# Substitutions in a nanobody against Pseudomonas isopentenyl-diphosphate Delta-isomerase

The starting design is a nanobody (VHH) modeled against a loop and adjoining strand of Pseudomonas isopentenyl-diphosphate Delta-isomerase. All structures and outcomes here are computed predictions, and none has been tested experimentally.

Target sequence: MEETLILVDENDNETGSAQKLLIHQQGLRHRAFSIFIFDGQGRLLLQQRALGKYHSQGLWTNTCCGHPRLGEQIHTAAQRRLFEEMGLTCPLTKVASLLYREQVSNDLIEHEFDHLFVGTSDTQPVANPEEALAWAWLPLSDIPGRIAAEPDKYTIWFRKIFDTYTLTGLRAWQKIALAAPSTSHLGEPTEFKKIGG

Starting design: EVQLLESGGGEVQPGGSLRLSCAASGFTLSDYQMSWYRQAPGKQREWVSVINTEGRTLYAESVKGRFTISRDNAKNTLYLQMSSLRAEDTAVYYCVRTRQSLRSPDEEDYDYWGQGTLVTVKP

Predicted starting complex, target first:
Amino acid sequence: MEETLILVDENDNETGSAQKLLIHQQGLRHRAFSIFIFDGQGRLLLQQRALGKYHSQGLWTNTCCGHPRLGEQIHTAAQRRLFEEMGLTCPLTKVASLLYREQVSNDLIEHEFDHLFVGTSDTQPVANPEEALAWAWLPLSDIPGRIAAEPDKYTIWFRKIFDTYTLTGLRAWQKIALAAPSTSHLGEPTEFKKIGG
Amino acid sequence: EVQLLESGGGEVQPGGSLRLSCAASGFTLSDYQMSWYRQAPGKQREWVSVINTEGRTLYAESVKGRFTISRDNAKNTLYLQMSSLRAEDTAVYYCVRTRQSLRSPDEEDYDYWGQGTLVTVKP
Repeated sequence: MEETLILVDENDNETGSAQKLLIHQQGLRHRAFSIFIFDGQGRLLLQQRALGKYHSQGLWTNTCCGHPRLGEQIHTAAQRRLFEEMGLTCPLTKVASLLYREQVSNDLIEHEFDHLFVGTSDTQPVANPEEALAWAWLPLSDIPGRIAAEPDKYTIWFRKIFDTYTLTGLRAWQKIALAAPSTSHLGEPTEFKKIGG
Repeated sequence: EVQLLESGGGEVQPGGSLRLSCAASGFTLSDYQMSWYRQAPGKQREWVSVINTEGRTLYAESVKGRFTISRDNAKNTLYLQMSSLRAEDTAVYYCVRTRQSLRSPDEEDYDYWGQGTLVTVKP
């Protein structure tokens, strides 16, 4: 059965739902999340998208992206999907929200209110190859140069996140992830800012 | 030279069990991610399970709870224990050394495939 996603306004208020294909064909704004996992040395976990994805196939991107199910809290959805796709379980901290609209193929548009989460893991992924073809741990300092040298290897949203927040912003996220205590911050929302785009 | 030799396939009744084995040579099996794939007649190849270098596992939804991937490092052998078999599990099963863990996006590596072992679940 076709997946149903949550439609939202610019402030992340739920306005309805629609089938995933229709949402992407019409560029409807929907709720999403993006996850950035660091190891103990501060390297970022990237995944290479599987060849069976219907856009951005084979491109490198952040650790994991996805959508909440109807009625699912965004933090719960992010934790569920991280495990399903990359086999990782760790506390996630929200660091930002991003309004995002880009053409991702001739016929498809990603238009999202994107909740950005960070976390750490000392274990290696065990990835579902139907979702992720490969993965790699990279030092943050290497990533802007790699994107500049070969932009076509990376998803447009990954490039846009680095352009928007810069290496300095990503290092701030890294510090947040590495400093997060195991349990004491799970009950309180992290402050975040809206960025236009 | 990397070689993967599957065995343990055969005919089984619905609800039955089989254990597939994959003897690896030319490399140390526990240093790599290892997977099982299968291909039913007339269908595309599909992933079944993976075990990473730390021994952590993941399963396709269609086999979760019924199949168990494992390895014996002393014998350099990968296993797939299959139980509660169904007609839709009939396929050629392949042992695969996969390229999931890369040092960087620039790394070139590729999968190594065994020749496969046939599992037939009678209707």

Numbering is sequential along each chain and follows no antibody scheme. In CDR2, Asn52, Glu54 and Arg56 hydrogen-bond to the target backbone around Gln124, while Val50 and Leu58 rest against target Val126. Framework Trp47 covers target Asn128 and Pro129. In CDR3, Gln100 and Leu102 pair backbone to backbone with target Trp135, and Asp106 forms salt bridges with target Arg146 and Lys153. This is the first working design.

## 1. L102D

Carrying L102D, the binder is predicted to bind far more poorly than the working design. Leu102 lies against target Trp60 and Ala134, whereas Asp102, in a different pose, forms salt bridges with target Lys20 and Arg49. The original nonpolar site probably disfavors a charge.

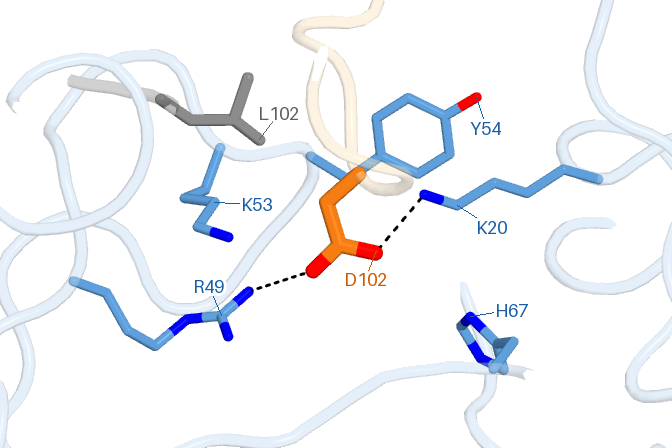
L102D (old side chain gray, new orange) near target Lys20, Arg49 and Lys53 (blue), with the old binder laid onto the new pose. In every panel, a dashed line is a polar contact in that particular model; the description keeps to bonds found in a majority of the models.

## 2. N52L

For the N52L variant, the computed result is a large loss of binding. Asn52 hydrogen-bonds to the backbone of target Gln124 and Pro125. The variant cannot be placed reliably, but a bulkier, nonpolar side chain plausibly fits poorly against this polar backbone.

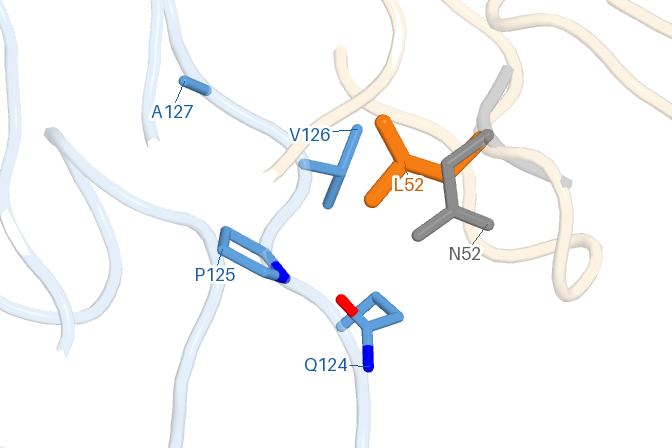
N52L overlaid on the earlier pose, beside target Gln124, Pro125 and Val126.

## 3. E54H, Q100Y, S101W and P105Y

If E54H, Q100Y, S101W and P105Y are made, binding is likely to be much poorer. Aromatic rings replace four contact residues, including Gln100, which hydrogen-bonds to the backbone of target Ala127 and Ala132. Crowding is possible, but no dependable pose emerges and no single substitution can be blamed.

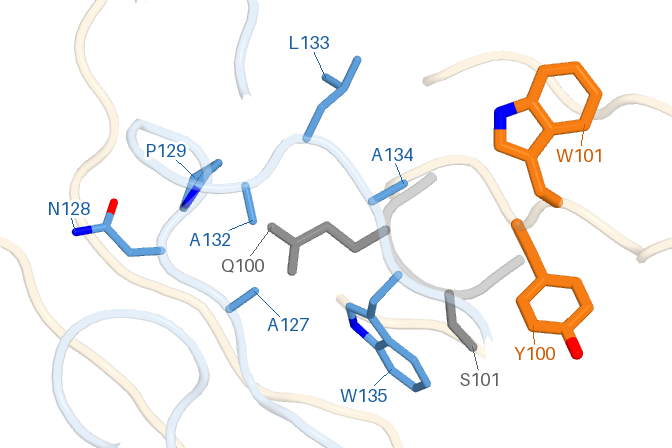
Q100Y and S101W overlaid on the earlier pose, near target Ala127, Ala132 and Trp135.

## 4. N52L, T57P, L58F and R103F

Modeled together, N52L, T57P, L58F and R103F appear to impair binding severely. Leu58 originally contacts target Val126 and Asn128, while Thr57 and Arg103 only graze the target. The new arrangement is uncertain, and N52L, damaging on its own, could suffice to explain the loss.

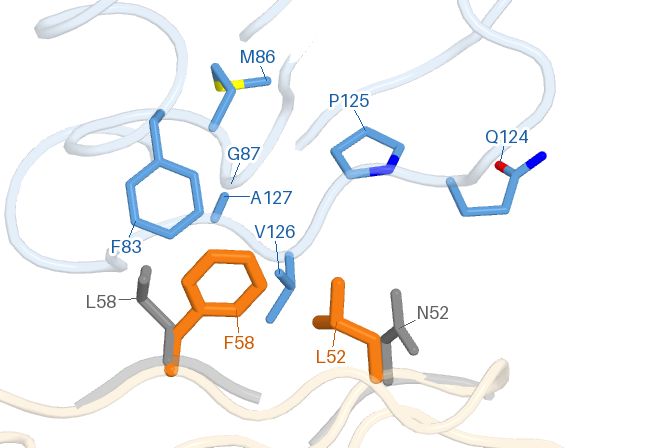
L58F and N52L overlaid on the earlier pose, near target Phe83, Gln124 and Val126.

## 5. R56H, L58N, R99Y and S101D

With R56H, L58N, R99Y and S101D, the binder is greatly impaired in predicted binding. The substitutions alter residues that meet target Gly87, Gln124, Val126 and Trp135, along with the peripheral binder Arg99. Both CDR2 and CDR3 change and no convincing pose results, so the cause is unresolved.

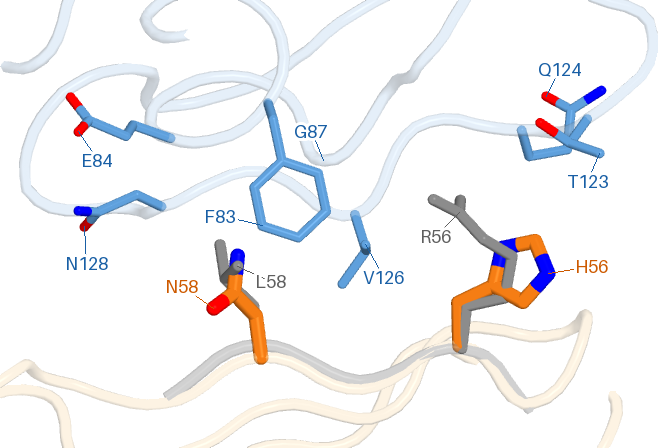
L58N and R56H overlaid on the earlier pose, near target Gly87, Val126 and Asn128.

## 6. T98L

Binding is examined for T98L, and the prediction is a gain. Thr98 in CDR3 has no persistent target contact, whereas leucine reaches target Pro129, probably providing a nonpolar partner for its ring. Binder Tyr37 also meets that proline and Trp47 gains a backbone hydrogen bond to target Glu130, although Val50 leaves target Val126. T98L enters the working design.

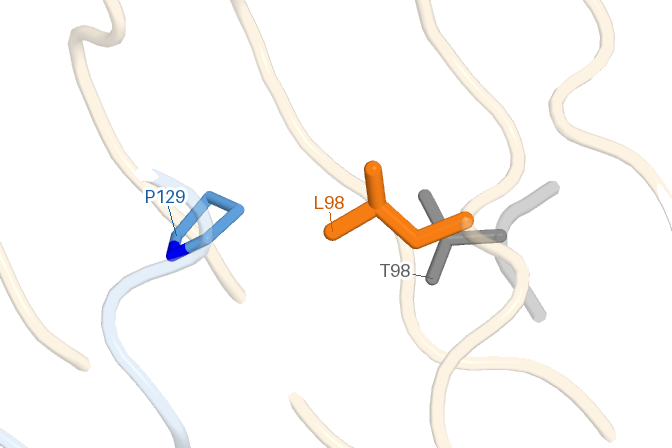
T98L beside target Pro129.

## 7. Y110K

If Y110K is made, binding is expected to be better. Neither tyrosine nor lysine at this CDR3 position touches the target consistently, so contacts do not explain the gain. Y110K is carried forward.

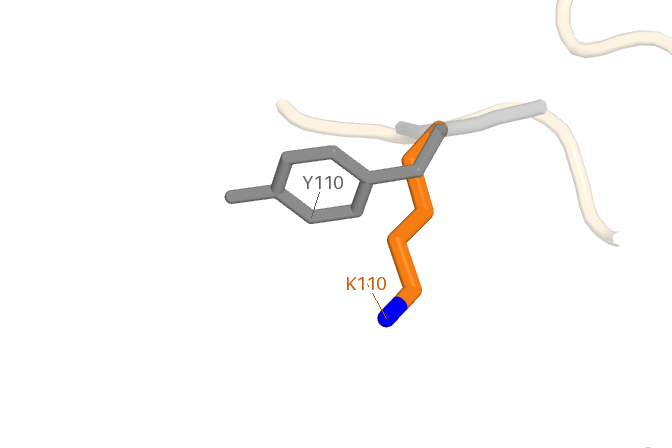
Y110K, with no target residue close enough to draw.

## 8. R56V

The substitution modeled here is R56V, and it appears to weaken binding sharply. Valine still meets target Val126 but cannot make arginine's hydrogen bonds to the backbone of target Gly87 and Gln124. Binder Glu54 also loses contact with target Thr123. Those interactions seem to matter in this background.

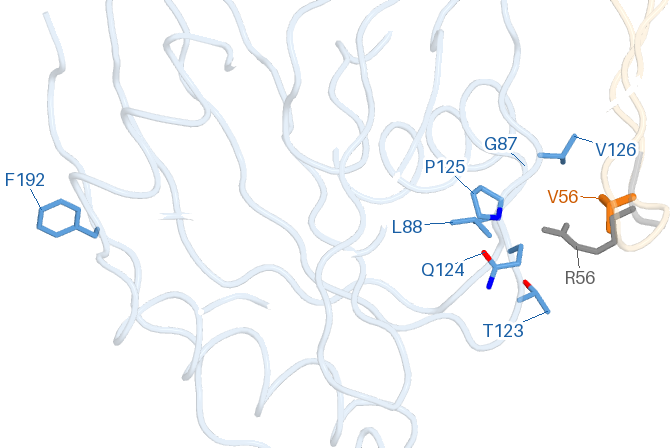
R56V near target Gly87, Gln124 and Val126.

## 9. Q33T

Carrying Q33T, the binder falls far below the working design in predicted binding. Gln33 in CDR1 only brushes target Pro125 and Trp135, while Thr33, in a different pose, grazes target Ala149. Such faint contacts do not account for the shift.

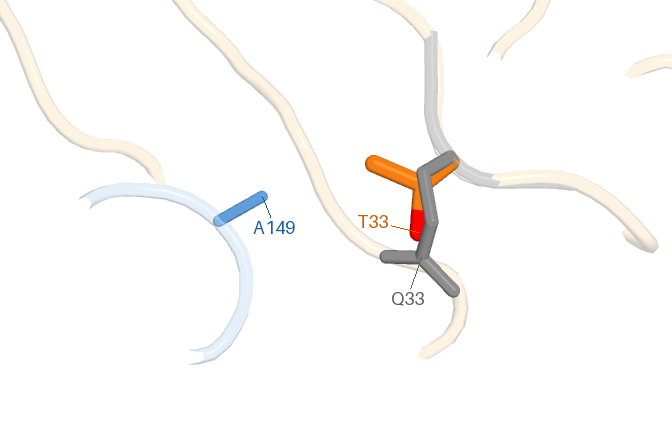
Q33T near target Ala149, with the old binder laid onto the new pose.

## 10. L58V, Q100Y, L102V and P105L

For L58V, Q100Y, L102V and P105L, the computed result is a large loss. Valines shorten the side chains lying against target Phe83 and Trp60, tyrosine removes the amide of binder Gln100, and leucine releases the backbone restraint of binder Pro105. Any of these might contribute, and the variant has no well-defined pose.

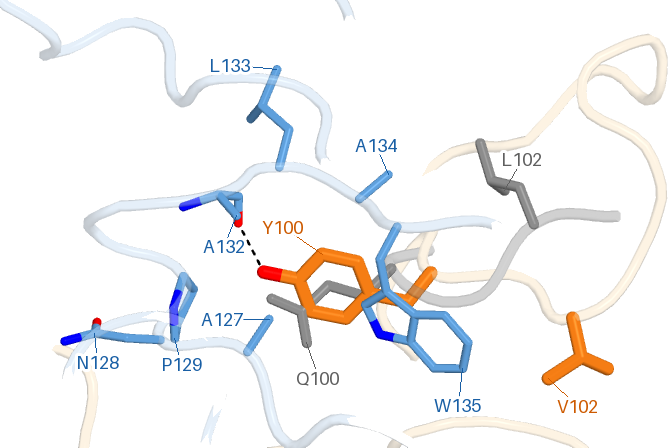
Q100Y and L102V near target Ala127, Ala134 and Trp135.

## 11. Q33T, R56V, R99D and S101N

If Q33T, R56V, R99D and S101N are made, binding is likely to be better. Val56 lies against nonpolar target Phe83 and Val126, Thr33 grazes that valine, and Asn101 keeps serine's contact with target Trp135. Asp99 gives up the hydrogen bond to target Gln48 that arginine makes in the working design.

Elsewhere, binder Val50 regains target Val126 and Asp106 recovers its salt bridge to target Lys153. Binder Trp47 loses its hydrogen bond to target Glu130, and Leu98 leaves target Pro129.

All four substitutions are carried forward. Q33T and R56V are each strongly unfavorable alone, so their effects apparently depend on the accompanying changes, and no single substitution earns the credit.

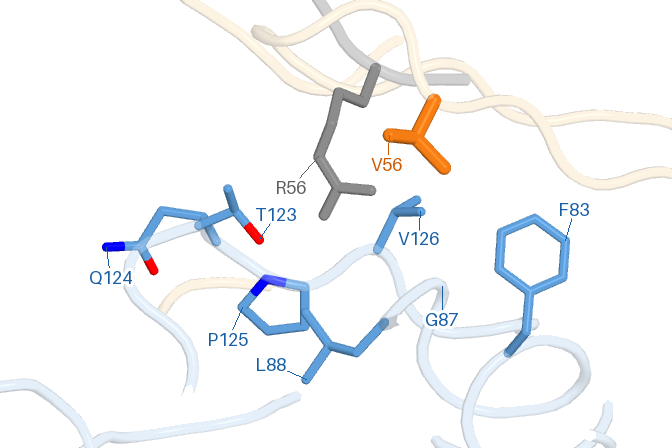
R56V near target Phe83, Gly87 and Val126.

## 12. E54L

When E54L is modeled, it appears to impair binding. Leucine keeps glutamate's contact with target Thr123 and adds target Gln124, to which binder Thr53 now hydrogen-bonds. These added contacts do not explain the loss, though the site may prefer a polar side chain.

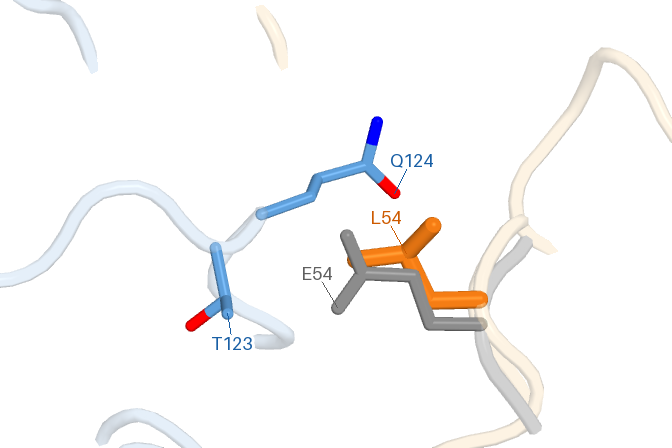
E54L beside target Thr123 and Gln124.

## 13. T33A, V50Y, S104E and P105F

With T33A, V50Y, S104E and P105F, the binder is predicted to be severely impaired. Thr33 and Ser104 are marginal contacts, but Val50 sits against target Val126, and Pro105 against target Trp60 and Leu138. Large rings may overfill those sites, although there is no trustworthy pose to confirm this.

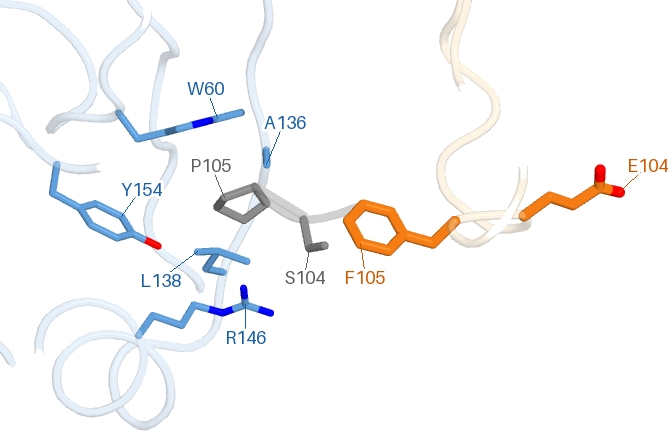
P105F and S104E overlaid on the earlier pose, near target Trp60, Leu138 and Arg146.

## 14. D109P

For the D109P variant, the prediction is a gain in binding. Asp109 makes no lasting target contact, while proline lightly touches target Gln48 and Ala134, and binder Val56 now reaches target Gly87. With so little new contact, proline may act by stiffening CDR3. D109P joins the working design.

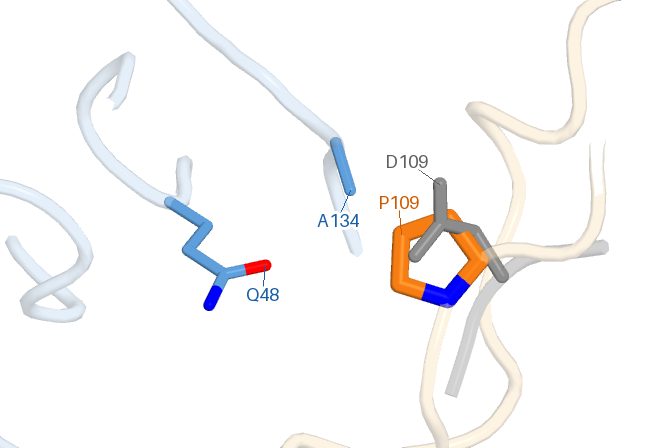
D109P near target Gln48 and Ala134.

## 15. E54Q

If E54Q is made, binding is likely to be comparable. Like glutamate in the current working design, glutamine contacts target Thr123 and hydrogen-bonds to the backbone of target Gln124. The charge therefore seems dispensable. Glu54 is retained.

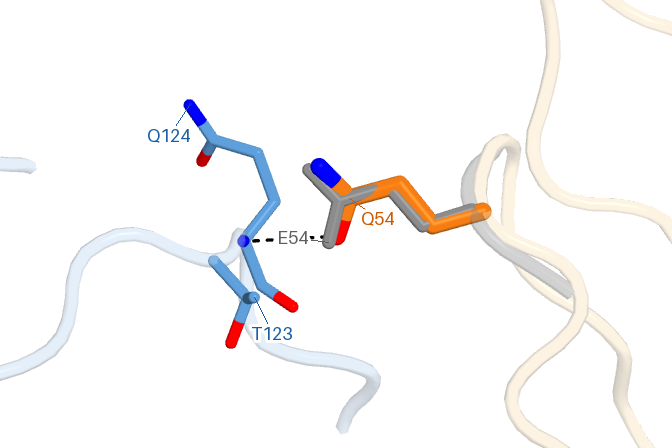
E54Q beside target Thr123 and Gln124.

## 16. E54L, Q100L, S104W and P105L

Modeled as a set, E54L, Q100L, S104W and P105L appear to weaken binding greatly. Leucine side chains cannot reproduce the hydrogen bonds from binder Glu54 and Gln100 to the backbone of target Gln124 and Ala127, and the other changes add bulk near target Leu138. Either effect may contribute, but the variant's placement is uncertain.

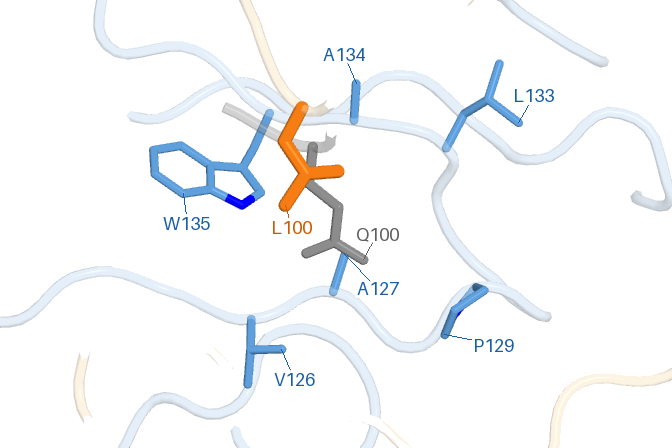
Q100L overlaid on the earlier pose, near target Ala127 and Trp135.

## 17. N52S

Carrying N52S, the binder is essentially unchanged in predicted binding. Serine still touches target Val126, although asparagine's hydrogen bonds to the target backbone disappear, as does that of binder Glu54. The N52L loss therefore probably reflects leucine's bulk or hydrophobicity more than missing bonds. Asn52 stays.

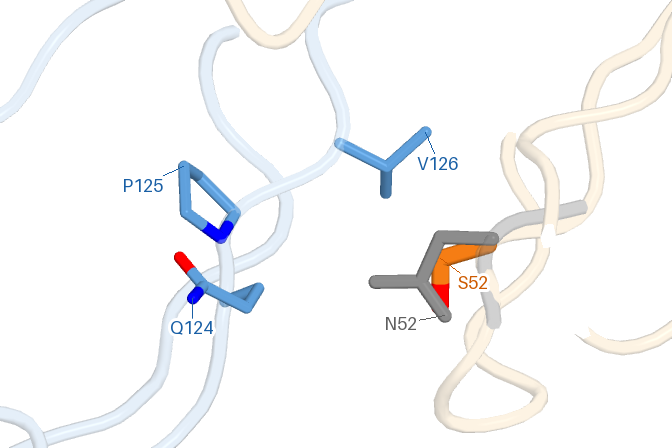
N52S beside target Gln124, Pro125 and Val126.

## 18. V56T

For V56T, the computed result is approximate parity with the working design. Threonine keeps the contact with target Val126 but loses target Phe83 and Gly87, suggesting that a similar branched shape is enough here. Val56 is kept.

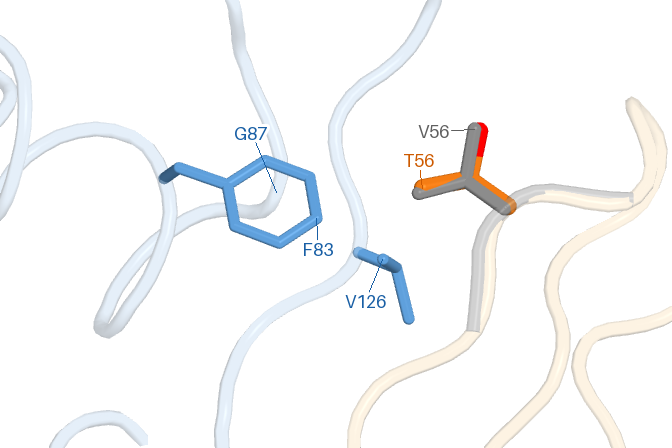
V56T near target Phe83, Gly87 and Val126.

## The final design and what the target favors

The best design is variant 14, which carries Q33T, R56V, T98L, R99D, S101N, D109P and Y110K. It is predicted to bind far better than the starting design, and its interface is modeled with confidence.

Final design: EVQLLESGGGEVQPGGSLRLSCAASGFTLSDYTMSWYRQAPGKQREWVSVINTEGVTLYAESVKGRFTISRDNAKNTLYLQMSSLRAEDTAVYYCVRLDQNLRSPDEEPKDYWGQGTLVTVKP

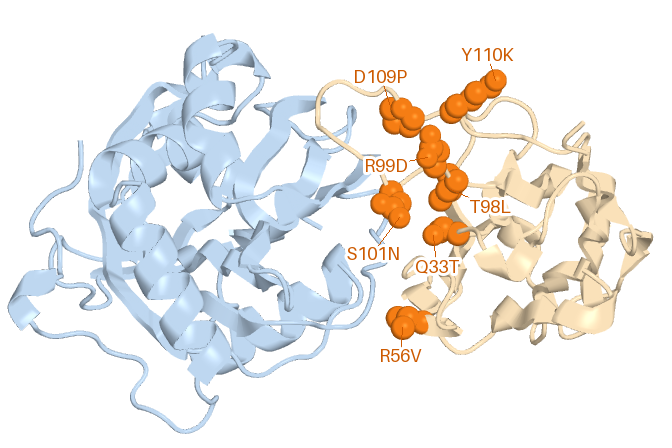
The final complex, with the target pale blue, the binder pale orange and side chains that differ from the start as orange spheres.

Around the target loop from Thr123 to Glu130, the predictions favor nonpolar packing by binder Trp47, Val50 and Leu58. They prefer a small polar residue at binder position 52, and glutamate or glutamine at 54, over leucine at either. Valine or threonine suits position 56 once Thr33, Asp99 and Asn101 are present, whereas R56V or Q33T alone is disfavored.

Along the target strand around Trp135, the favored designs keep binder Gln100 and Leu102 for backbone pairing, Leu102 and Pro105 for nonpolar contact with target Trp60, and acidic Asp106 opposite target Arg146 and Lys153. Binder Leu98, Pro109 and Lys110 each improve predicted binding when introduced, despite little direct contact in the final model. The predictions argue against aspartate at position 102 and against adding several bulky side chains across the interface at once.